The target is the bacterial small ribosomal subunit protein bS6, or a domain of it. The binder, a nanobody, is modelled against a site made of helical surface and neighbouring loops.

Target sequence: MRPYEILVIVDPKPTDEEVTALLTQLGEQAKSLGLEVDKVDNWGKRRLAYDIRKQREGTYAVFEAKAEPSMVKELERQLRLNENVLRFLSTRVPVRSKKARSRKLPEPPDGDTKVLEEVV

Starting nanobody: QVQLVETGGGLVQPGGSLRLSCTASGFTLRRYGMNWVRQAPGKGLEWLSRIGAFVGYIKYADSVKGRFTISRDNAKNTLYLQMNSLQPDDTAVYFCARENFGGTAGYPRFDSWGQGTQVTVSS

Modelled complex:
Amino acid sequence: MRPYEILVIVDPKPTDEEVTALLTQLGEQAKSLGLEVDKVDNWGKRRLAYDIRKQREGTYAVFEAKAEPSMVKELERQLRLNENVLRFLSTRVPVRSKKARSRKLPEPPDGDTKVLEEVV
Amino acid sequence: QVQLVETGGGLVQPGGSLRLSCTASGFTLRRYGMNWVRQAPGKGLEWLSRIGAFVGYIKYADSVKGRFTISRDNAKNTLYLQMNSLQPDDTAVYFCARENFGGTAGYPRFDSWGQGTQVTVSS
């Protein structure tokens, strides 16, 4: 089991309460596949750097989980079919060393919308 | 416990209308893609219509487009199928079905079904 960070960008049309329900449901789906979901960080609605399905905004959320690669691959297959998910990106987290460096996703450029870049 | 119960079937004359209901319990209807499917006597299953989770994109089979309307009432946790201009070849058992994203390969991917409701169209 290796640590992963899984970014999910959600369609802006559902309400904030509905997005929370959707993220809870995605967490439960991940757990049913065997992922050990440690944390769900909801970054809120952000403007996209590029339009996705003609959307200029989306809710950014990061799932911190431990998983086997096959579990992540199956989750990604399911996310691809979810019409409420605009984009996703799974990043394997490096194993911490004795002198651990702070690891974080890149901060988006300044502005109304934060955009995460691929890490690794 | 997940349950789906279809109601509203019956006998109707050609050209008539019926509204089917599918009441969900054990889950929140809006959080799942929901479908209507029918089975005519001696035939296989025919997919009719779909409404997606949350955003709720709607699709219809060509055979019912313009005559049938899918909708949901989230407060009542109930899915509907309004059927207009019914003809004898619409005679079937009608089922509602919940989508499952966690399913294996294959399409459609349904994890829960109702018992069905009989619709009979005859003069």

Numbering runs sequentially along each chain rather than by an antibody scheme. At the start, the binder's CDR1 meets target Glu18, Ala21 and Gln25. CDR2 reaches from that helix to loops bearing target Asp11, Pro14, Glu83 and Asn84, while CDR3 touches target Arg77 and Gln78.

All structures and effects on binding are computed predictions, not measurements. Each step mutates the best design so far, called the template, and is compared with it. Only improvements are carried forward.

## Step 1: R31L+G103D

R31L+G103D is predicted to be damaging. Binder Arg31 rests against target Ala21 and makes a backbone hydrogen bond with Gln25, while binder Gly103 makes one with target Arg77. The variant has no reliable pose, so the cause remains open.

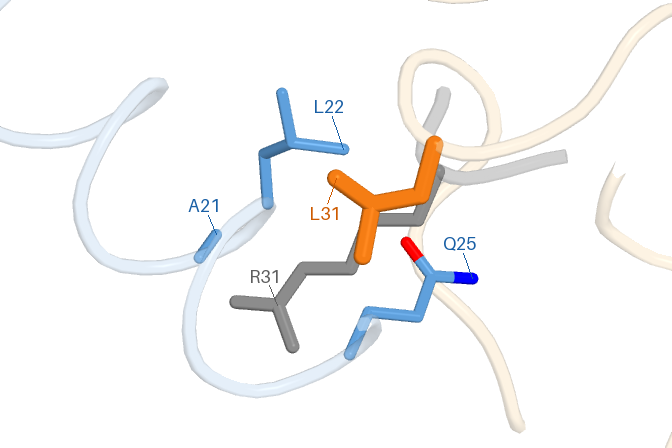
R31L near target Ala21, Leu22 and Gln25, with the old side chain gray, the new one orange and target residues blue. Throughout, dashed lines are the polar contacts of just the one model drawn; the text follows the consensus of the predictions, so the two can differ.

## Step 2: Y57W+T104W

Introducing two tryptophans, Y57W+T104W, is predicted to be harmful. Binder Tyr57 lies against target Glu83, and binder Thr104 grazes target Arg77. Either larger side chain might crowd the interface, but the variant cannot be placed confidently.

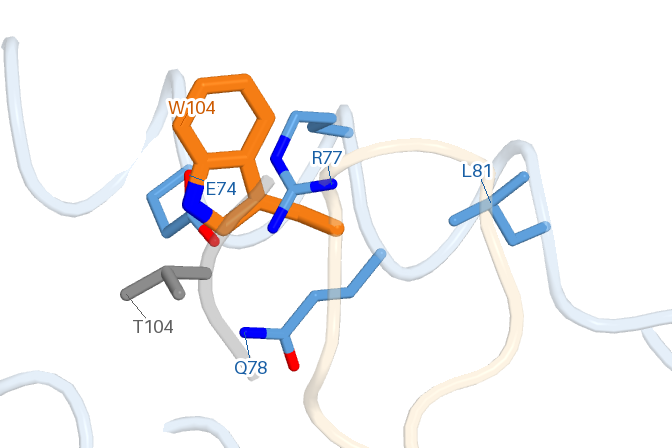
T104W, laid onto the template's pose, with target Glu74, Arg77, Gln78 and Leu81.

## Step 3: A53E+R109G

The prediction for A53E+R109G is damaging. Binder Ala53 has a backbone hydrogen bond with target Asn84, whereas binder Arg109 has no stable target contact. No dependable pose emerges. Glutamate may fit poorly beside the target loop, or glycine may loosen CDR3.

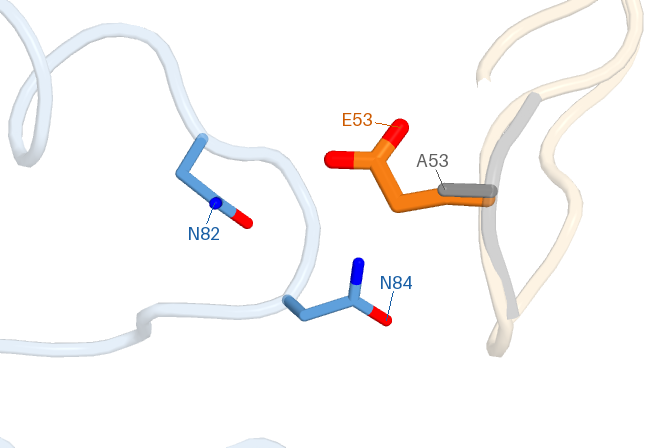
A53E beside target Asn82 and Asn84.

## Step 4: R109W

R109W alone is predicted to be harmful. Binder Arg109 has no lasting target contact to lose, and the variant's pose is uncertain, so contacts do not explain this. An indirect effect on CDR3's shape is possible.

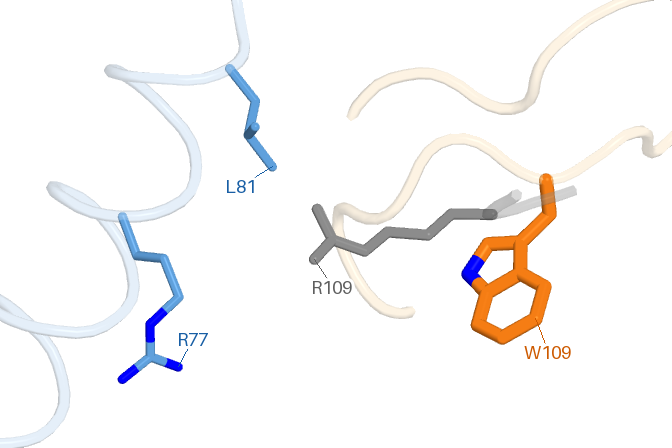
R109W with target Arg77 and Leu81.

## Step 5: R31Q+G102L

R31Q+G102L is predicted to be advantageous and becomes the template. Binder Gln31 keeps arginine's contacts with target Ala21 and Gln25. Where binder Gly102 only brushes target Gln78, leucine packs against target Glu28 and Gln29. Binder Phe101 also gains packing with Glu28 and a backbone hydrogen bond with Gln29.

Even polar residues offer carbon-rich stems for hydrophobic groups to cover. That plausibly helps here, although neither mutation is tested alone.

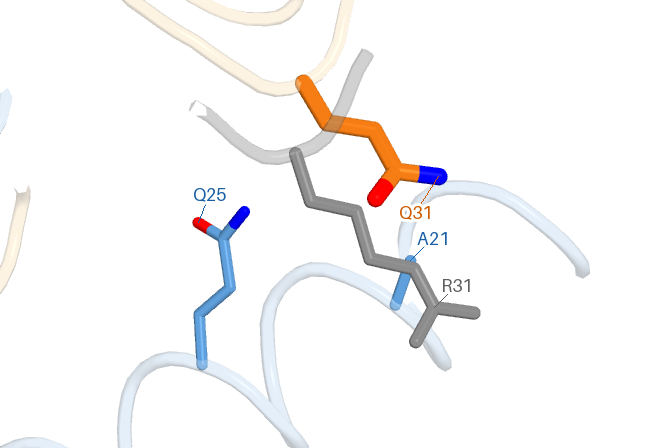
R31Q beside target Ala21 and Gln25.

## Step 6: F54Y+V55T

F54Y+V55T is predicted to be severely damaging. Binder Phe54 nestles among target Glu18, Ala21, Leu22, Gln25 and Asn84, and binder Val55 sits against target Asp11, Pro14 and Asn84. Each mutation introduces a hydroxyl, which may be costly to bury without a partner, but there is no trustworthy pose to check.

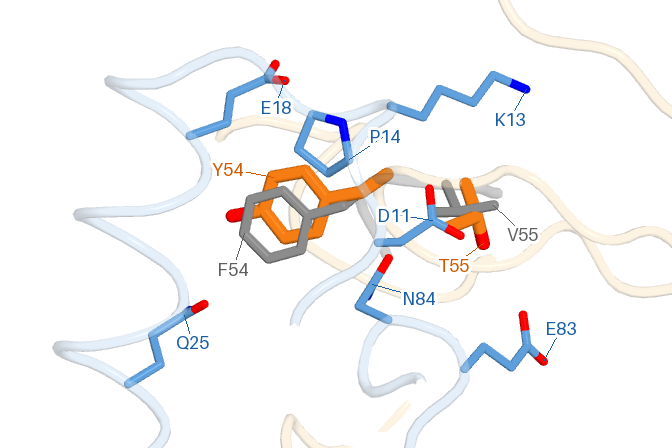
F54Y+V55T among target Asp11, Lys13, Pro14, Glu18, Gln25, Glu83 and Asn84.

## Step 7: V55Y

On its own, V55Y is predicted to be very harmful. Binder Val55 combines its loop packing with a backbone hydrogen bond to target Asn84, while the tyrosine variant finds no convincing pose. This suggests a space suited to a compact side chain.

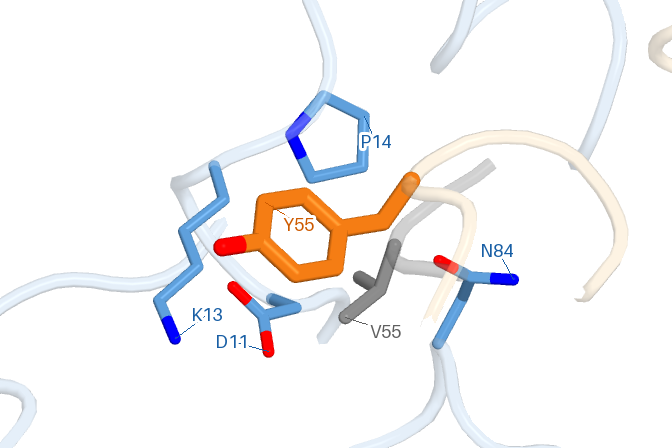
V55Y with target Asp11, Lys13, Pro14 and Asn84.

## Step 8: R50K+G106Q

R50K+G106Q is predicted to be tolerated, with no clear gain, so the template stays. Binder position 50 loses its salt bridge to target Glu83, position 106 its faint touch on target Arg77, and Phe101 and Leu102 one interaction each with target Gln29. New backbone hydrogen bonds from binder Gly56 and Tyr57 to Glu83 may compensate.

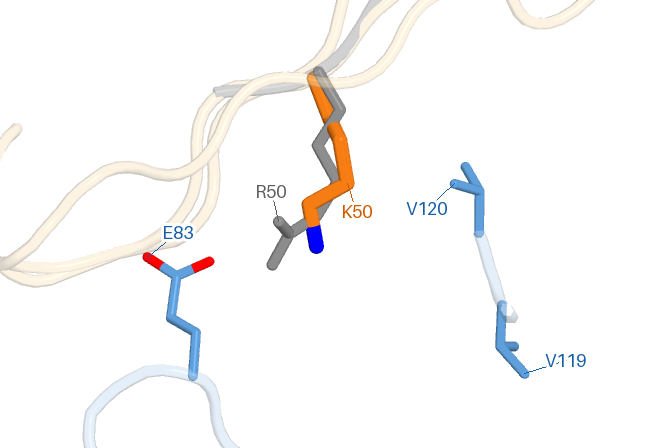
R50K with target Glu83, Val119 and Val120.

## Step 9: V55F+F101Y

V55F+F101Y is predicted to be highly damaging. Binder Phe55 picks up target Lys13 but stops packing against Pro14 and Asn84. Binder Tyr101 gains a hydrogen bond to target Glu28 and loses Gln29. The pose shifts, so one new bond may come at the expense of the overall fit.

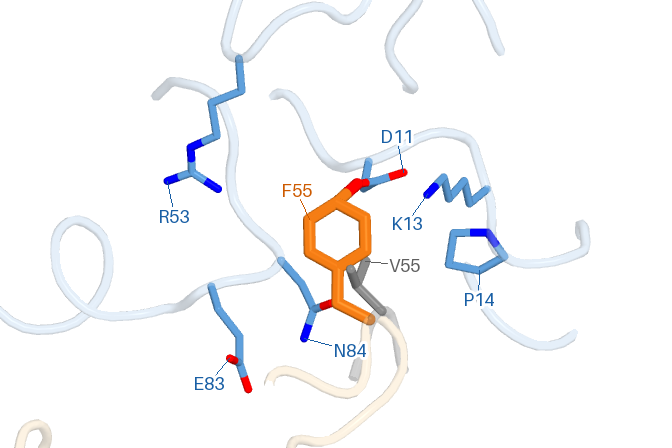
V55F with target Asp11, Lys13, Pro14, Arg53, Glu83 and Asn84.

## Step 10: Y57R+G103S

Y57R+G103S is predicted to be helpful, and both mutations join the template. Binder Arg57 retains tyrosine's packing against target Glu83 and adds a salt bridge and a backbone hydrogen bond, despite lying near the positive target Arg53. Binder Ser103 just reaches target Gln78, where glycine has no stable contact. The charge pair is the likelier contributor, though it is not isolated.

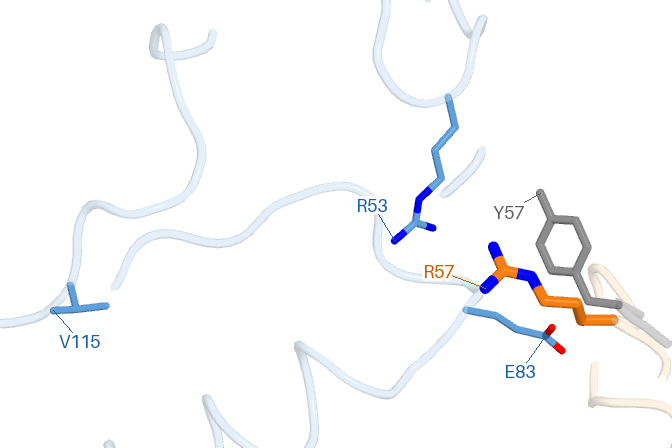
Y57R with target Arg53, Glu83 and Val115.

## Step 11: F54G+L102R

The prediction for F54G+L102R is strongly harmful. Glycine removes the binder ring that covers target Glu18, Ala21, Leu22 and Asn84, and arginine replaces the leucine lying against target Glu28 and Gln29. Lost hydrophobic packing is a reasonable inference, though the resulting pose is unreliable.

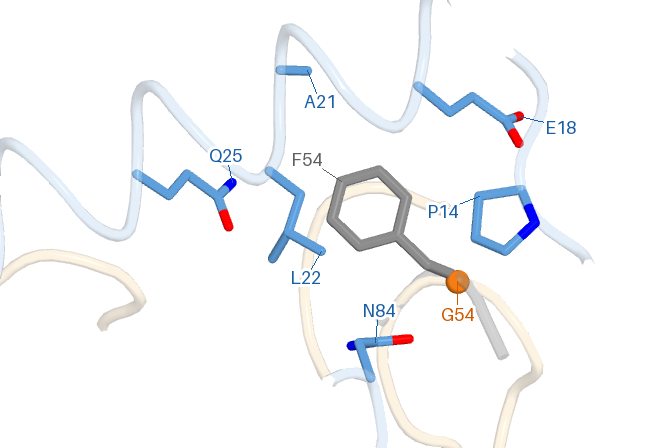
F54G, laid onto the template's pose, with target Pro14, Glu18, Ala21, Leu22, Gln25 and Asn84.

## Step 12: R30N

The single mutation R30N is predicted to be advantageous and is carried forward. Binder Arg30 packs against target Glu18 and forms a salt bridge, whereas asparagine simply hydrogen-bonds to it. An exposed salt bridge can be worth little, and a shorter side chain may cost less to hold in place.

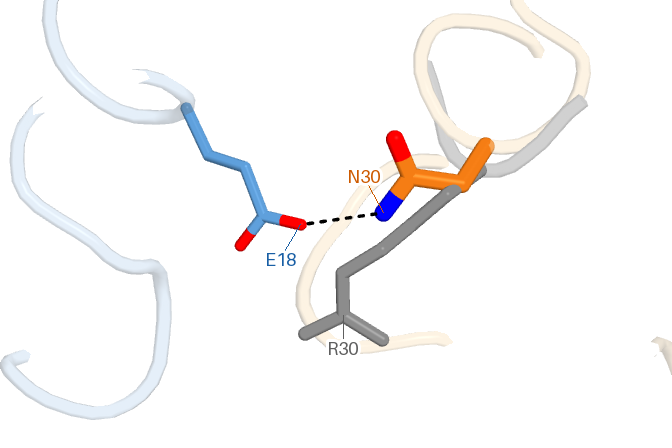
R30N facing target Glu18.

## Step 13: R57G+F101L

R57G+F101L is predicted to be very damaging. Binder Gly57 keeps only the backbone hydrogen bond to target Glu83, and binder Leu101 and Leu102 both miss target Glu28. Binder Arg50 regains its salt bridge and Leu102 reaches target Ser32, apparently too little to offset the losses.

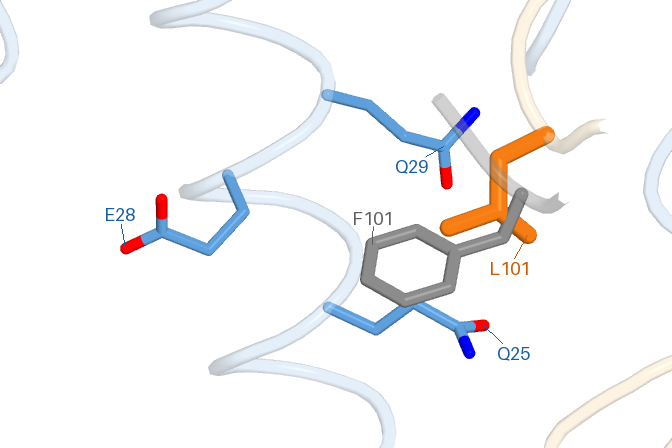
F101L with target Gln25, Glu28 and Gln29.

## Step 14: A53Y+V55K

Together, A53Y+V55K are predicted to be severely harmful. In the template, both binder positions make backbone hydrogen bonds with target Asn84, and Val55 makes another with target Lys13. Larger side chains may prevent this close approach, but no credible pose is available.

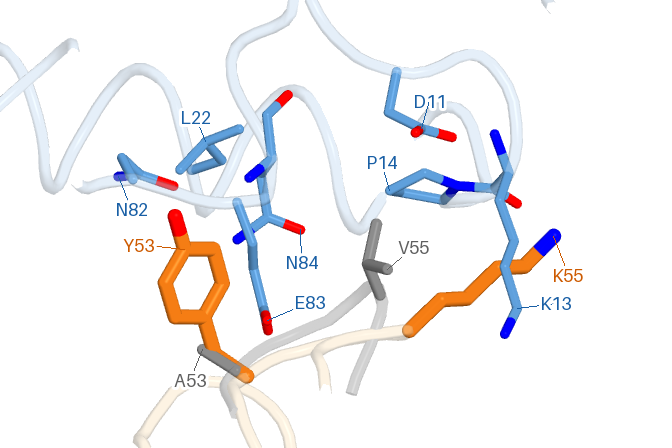
A53Y+V55K, laid onto the template's pose, with target Asp11, Lys13, Pro14, Leu22, Asn82, Glu83 and Asn84.

## Step 15: N30R+R57Y

Restoring two starting residues, N30R+R57Y, is predicted to be damaging. Binder Arg30 recovers its salt bridge to target Glu18. Binder Tyr57 merely leans on target Glu83, leaving the charge pairing to binder Arg50. The result agrees with steps 10 and 12.

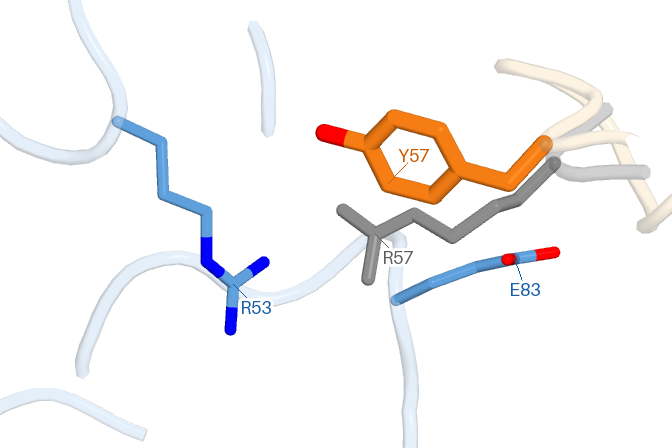
R57Y beside target Arg53 and Glu83.

## Step 16: Q31S+V55H

Q31S+V55H is predicted to be highly harmful. Binder Ser31 keeps the backbone bond to target Gln25 but no longer covers Ala21. Binder His55 touches target Lys13 and Pro14, yet loses valine's backbone hydrogen bonds and its packing against target Asp11 and Asn84. Either loss could matter.

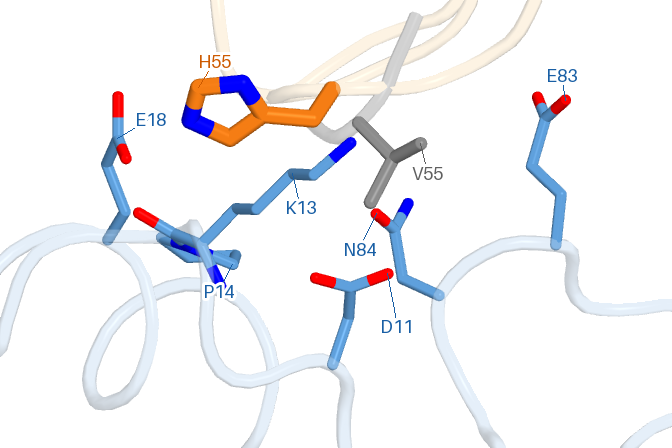
V55H with target Asp11, Lys13, Pro14, Glu18, Glu83 and Asn84.

## Step 17: N30H+E99D

For N30H+E99D, the predicted effect is strongly damaging. Binder His30 touches target Glu18 without asparagine's hydrogen bond. Neither residue at binder position 99 holds a target contact, but binder Phe101 loses packing against target Gln25 and Glu28, perhaps because the shorter aspartate reshapes CDR3.

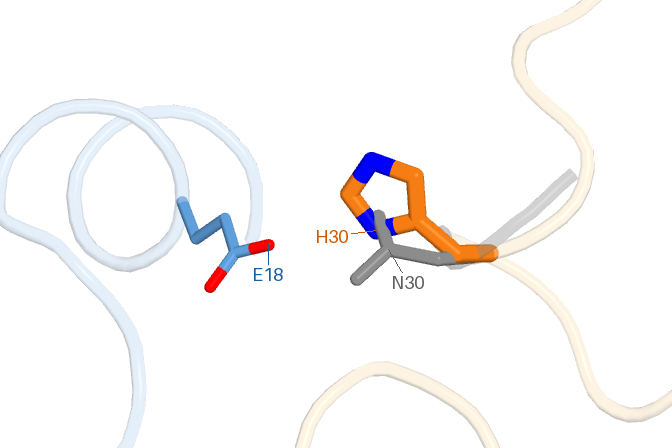
N30H facing target Glu18.

## Step 18: G56Y+R57Y

G56Y+R57Y is predicted to be very harmful. Both binder positions lose their backbone hydrogen bonds to target Glu83, and position 57 loses its salt bridge, although binder Arg50 forms one instead. Glycine may permit a loop shape that tyrosine cannot adopt.

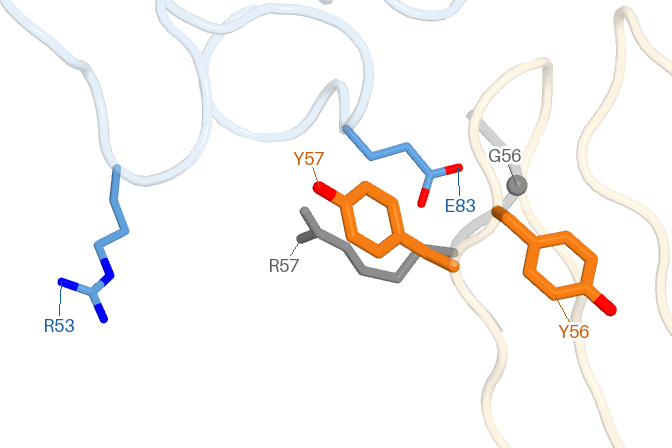
G56Y+R57Y beside target Arg53 and Glu83.

## The resulting design

The best design is the template from step 12, carrying R30N+R31Q+Y57R+G102L+G103S. It is predicted to bind far better than the start, and its modelled interface is moderately confident.

Final nanobody: QVQLVETGGGLVQPGGSLRLSCTASGFTLNQYGMNWVRQAPGKGLEWLSRIGAFVGRIKYADSVKGRFTISRDNAKNTLYLQMNSLQPDDTAVYFCARENFLSTAGYPRFDSWGQGTQVTVSS

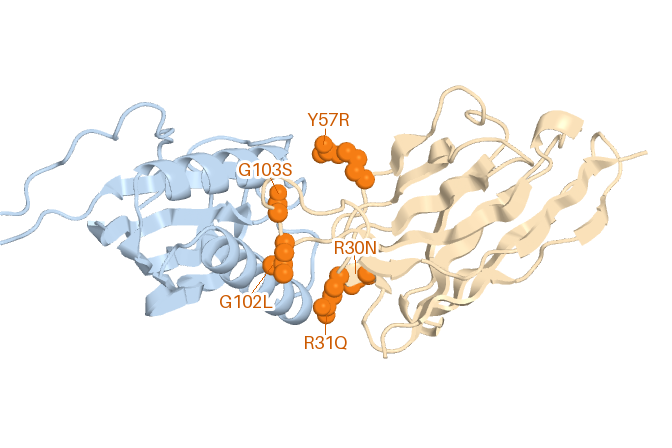
The final complex, with the target pale blue, the binder pale orange and side chains that differ from the start as orange spheres.

The predictions favor a hydrophobic centre in the binder's CDR2: Phe54 against the target helix around Ala21 and Leu22, and compact Val55 against target Asp11, Pro14 and Asn84. Small binder residues Ala53 and Gly56 supply backbone hydrogen bonds, and Arg57 pairs with target Glu83. In CDR1, they favor neutral amides, with Asn30 bonding to target Glu18 and Gln31 meeting target Ala21 and Gln25. In CDR3, hydrophobic Phe101 and Leu102 cover the target helix from Gln25 to Gln29.

Single mutations argue against tyrosine at binder position 55, tryptophan at 109 and arginine at 30. Paired mutations, whose effects cannot be separated, also discourage other bulky or polar residues at 55, enlarging 53 or 56, and replacing Phe54, Arg57 or Phe101.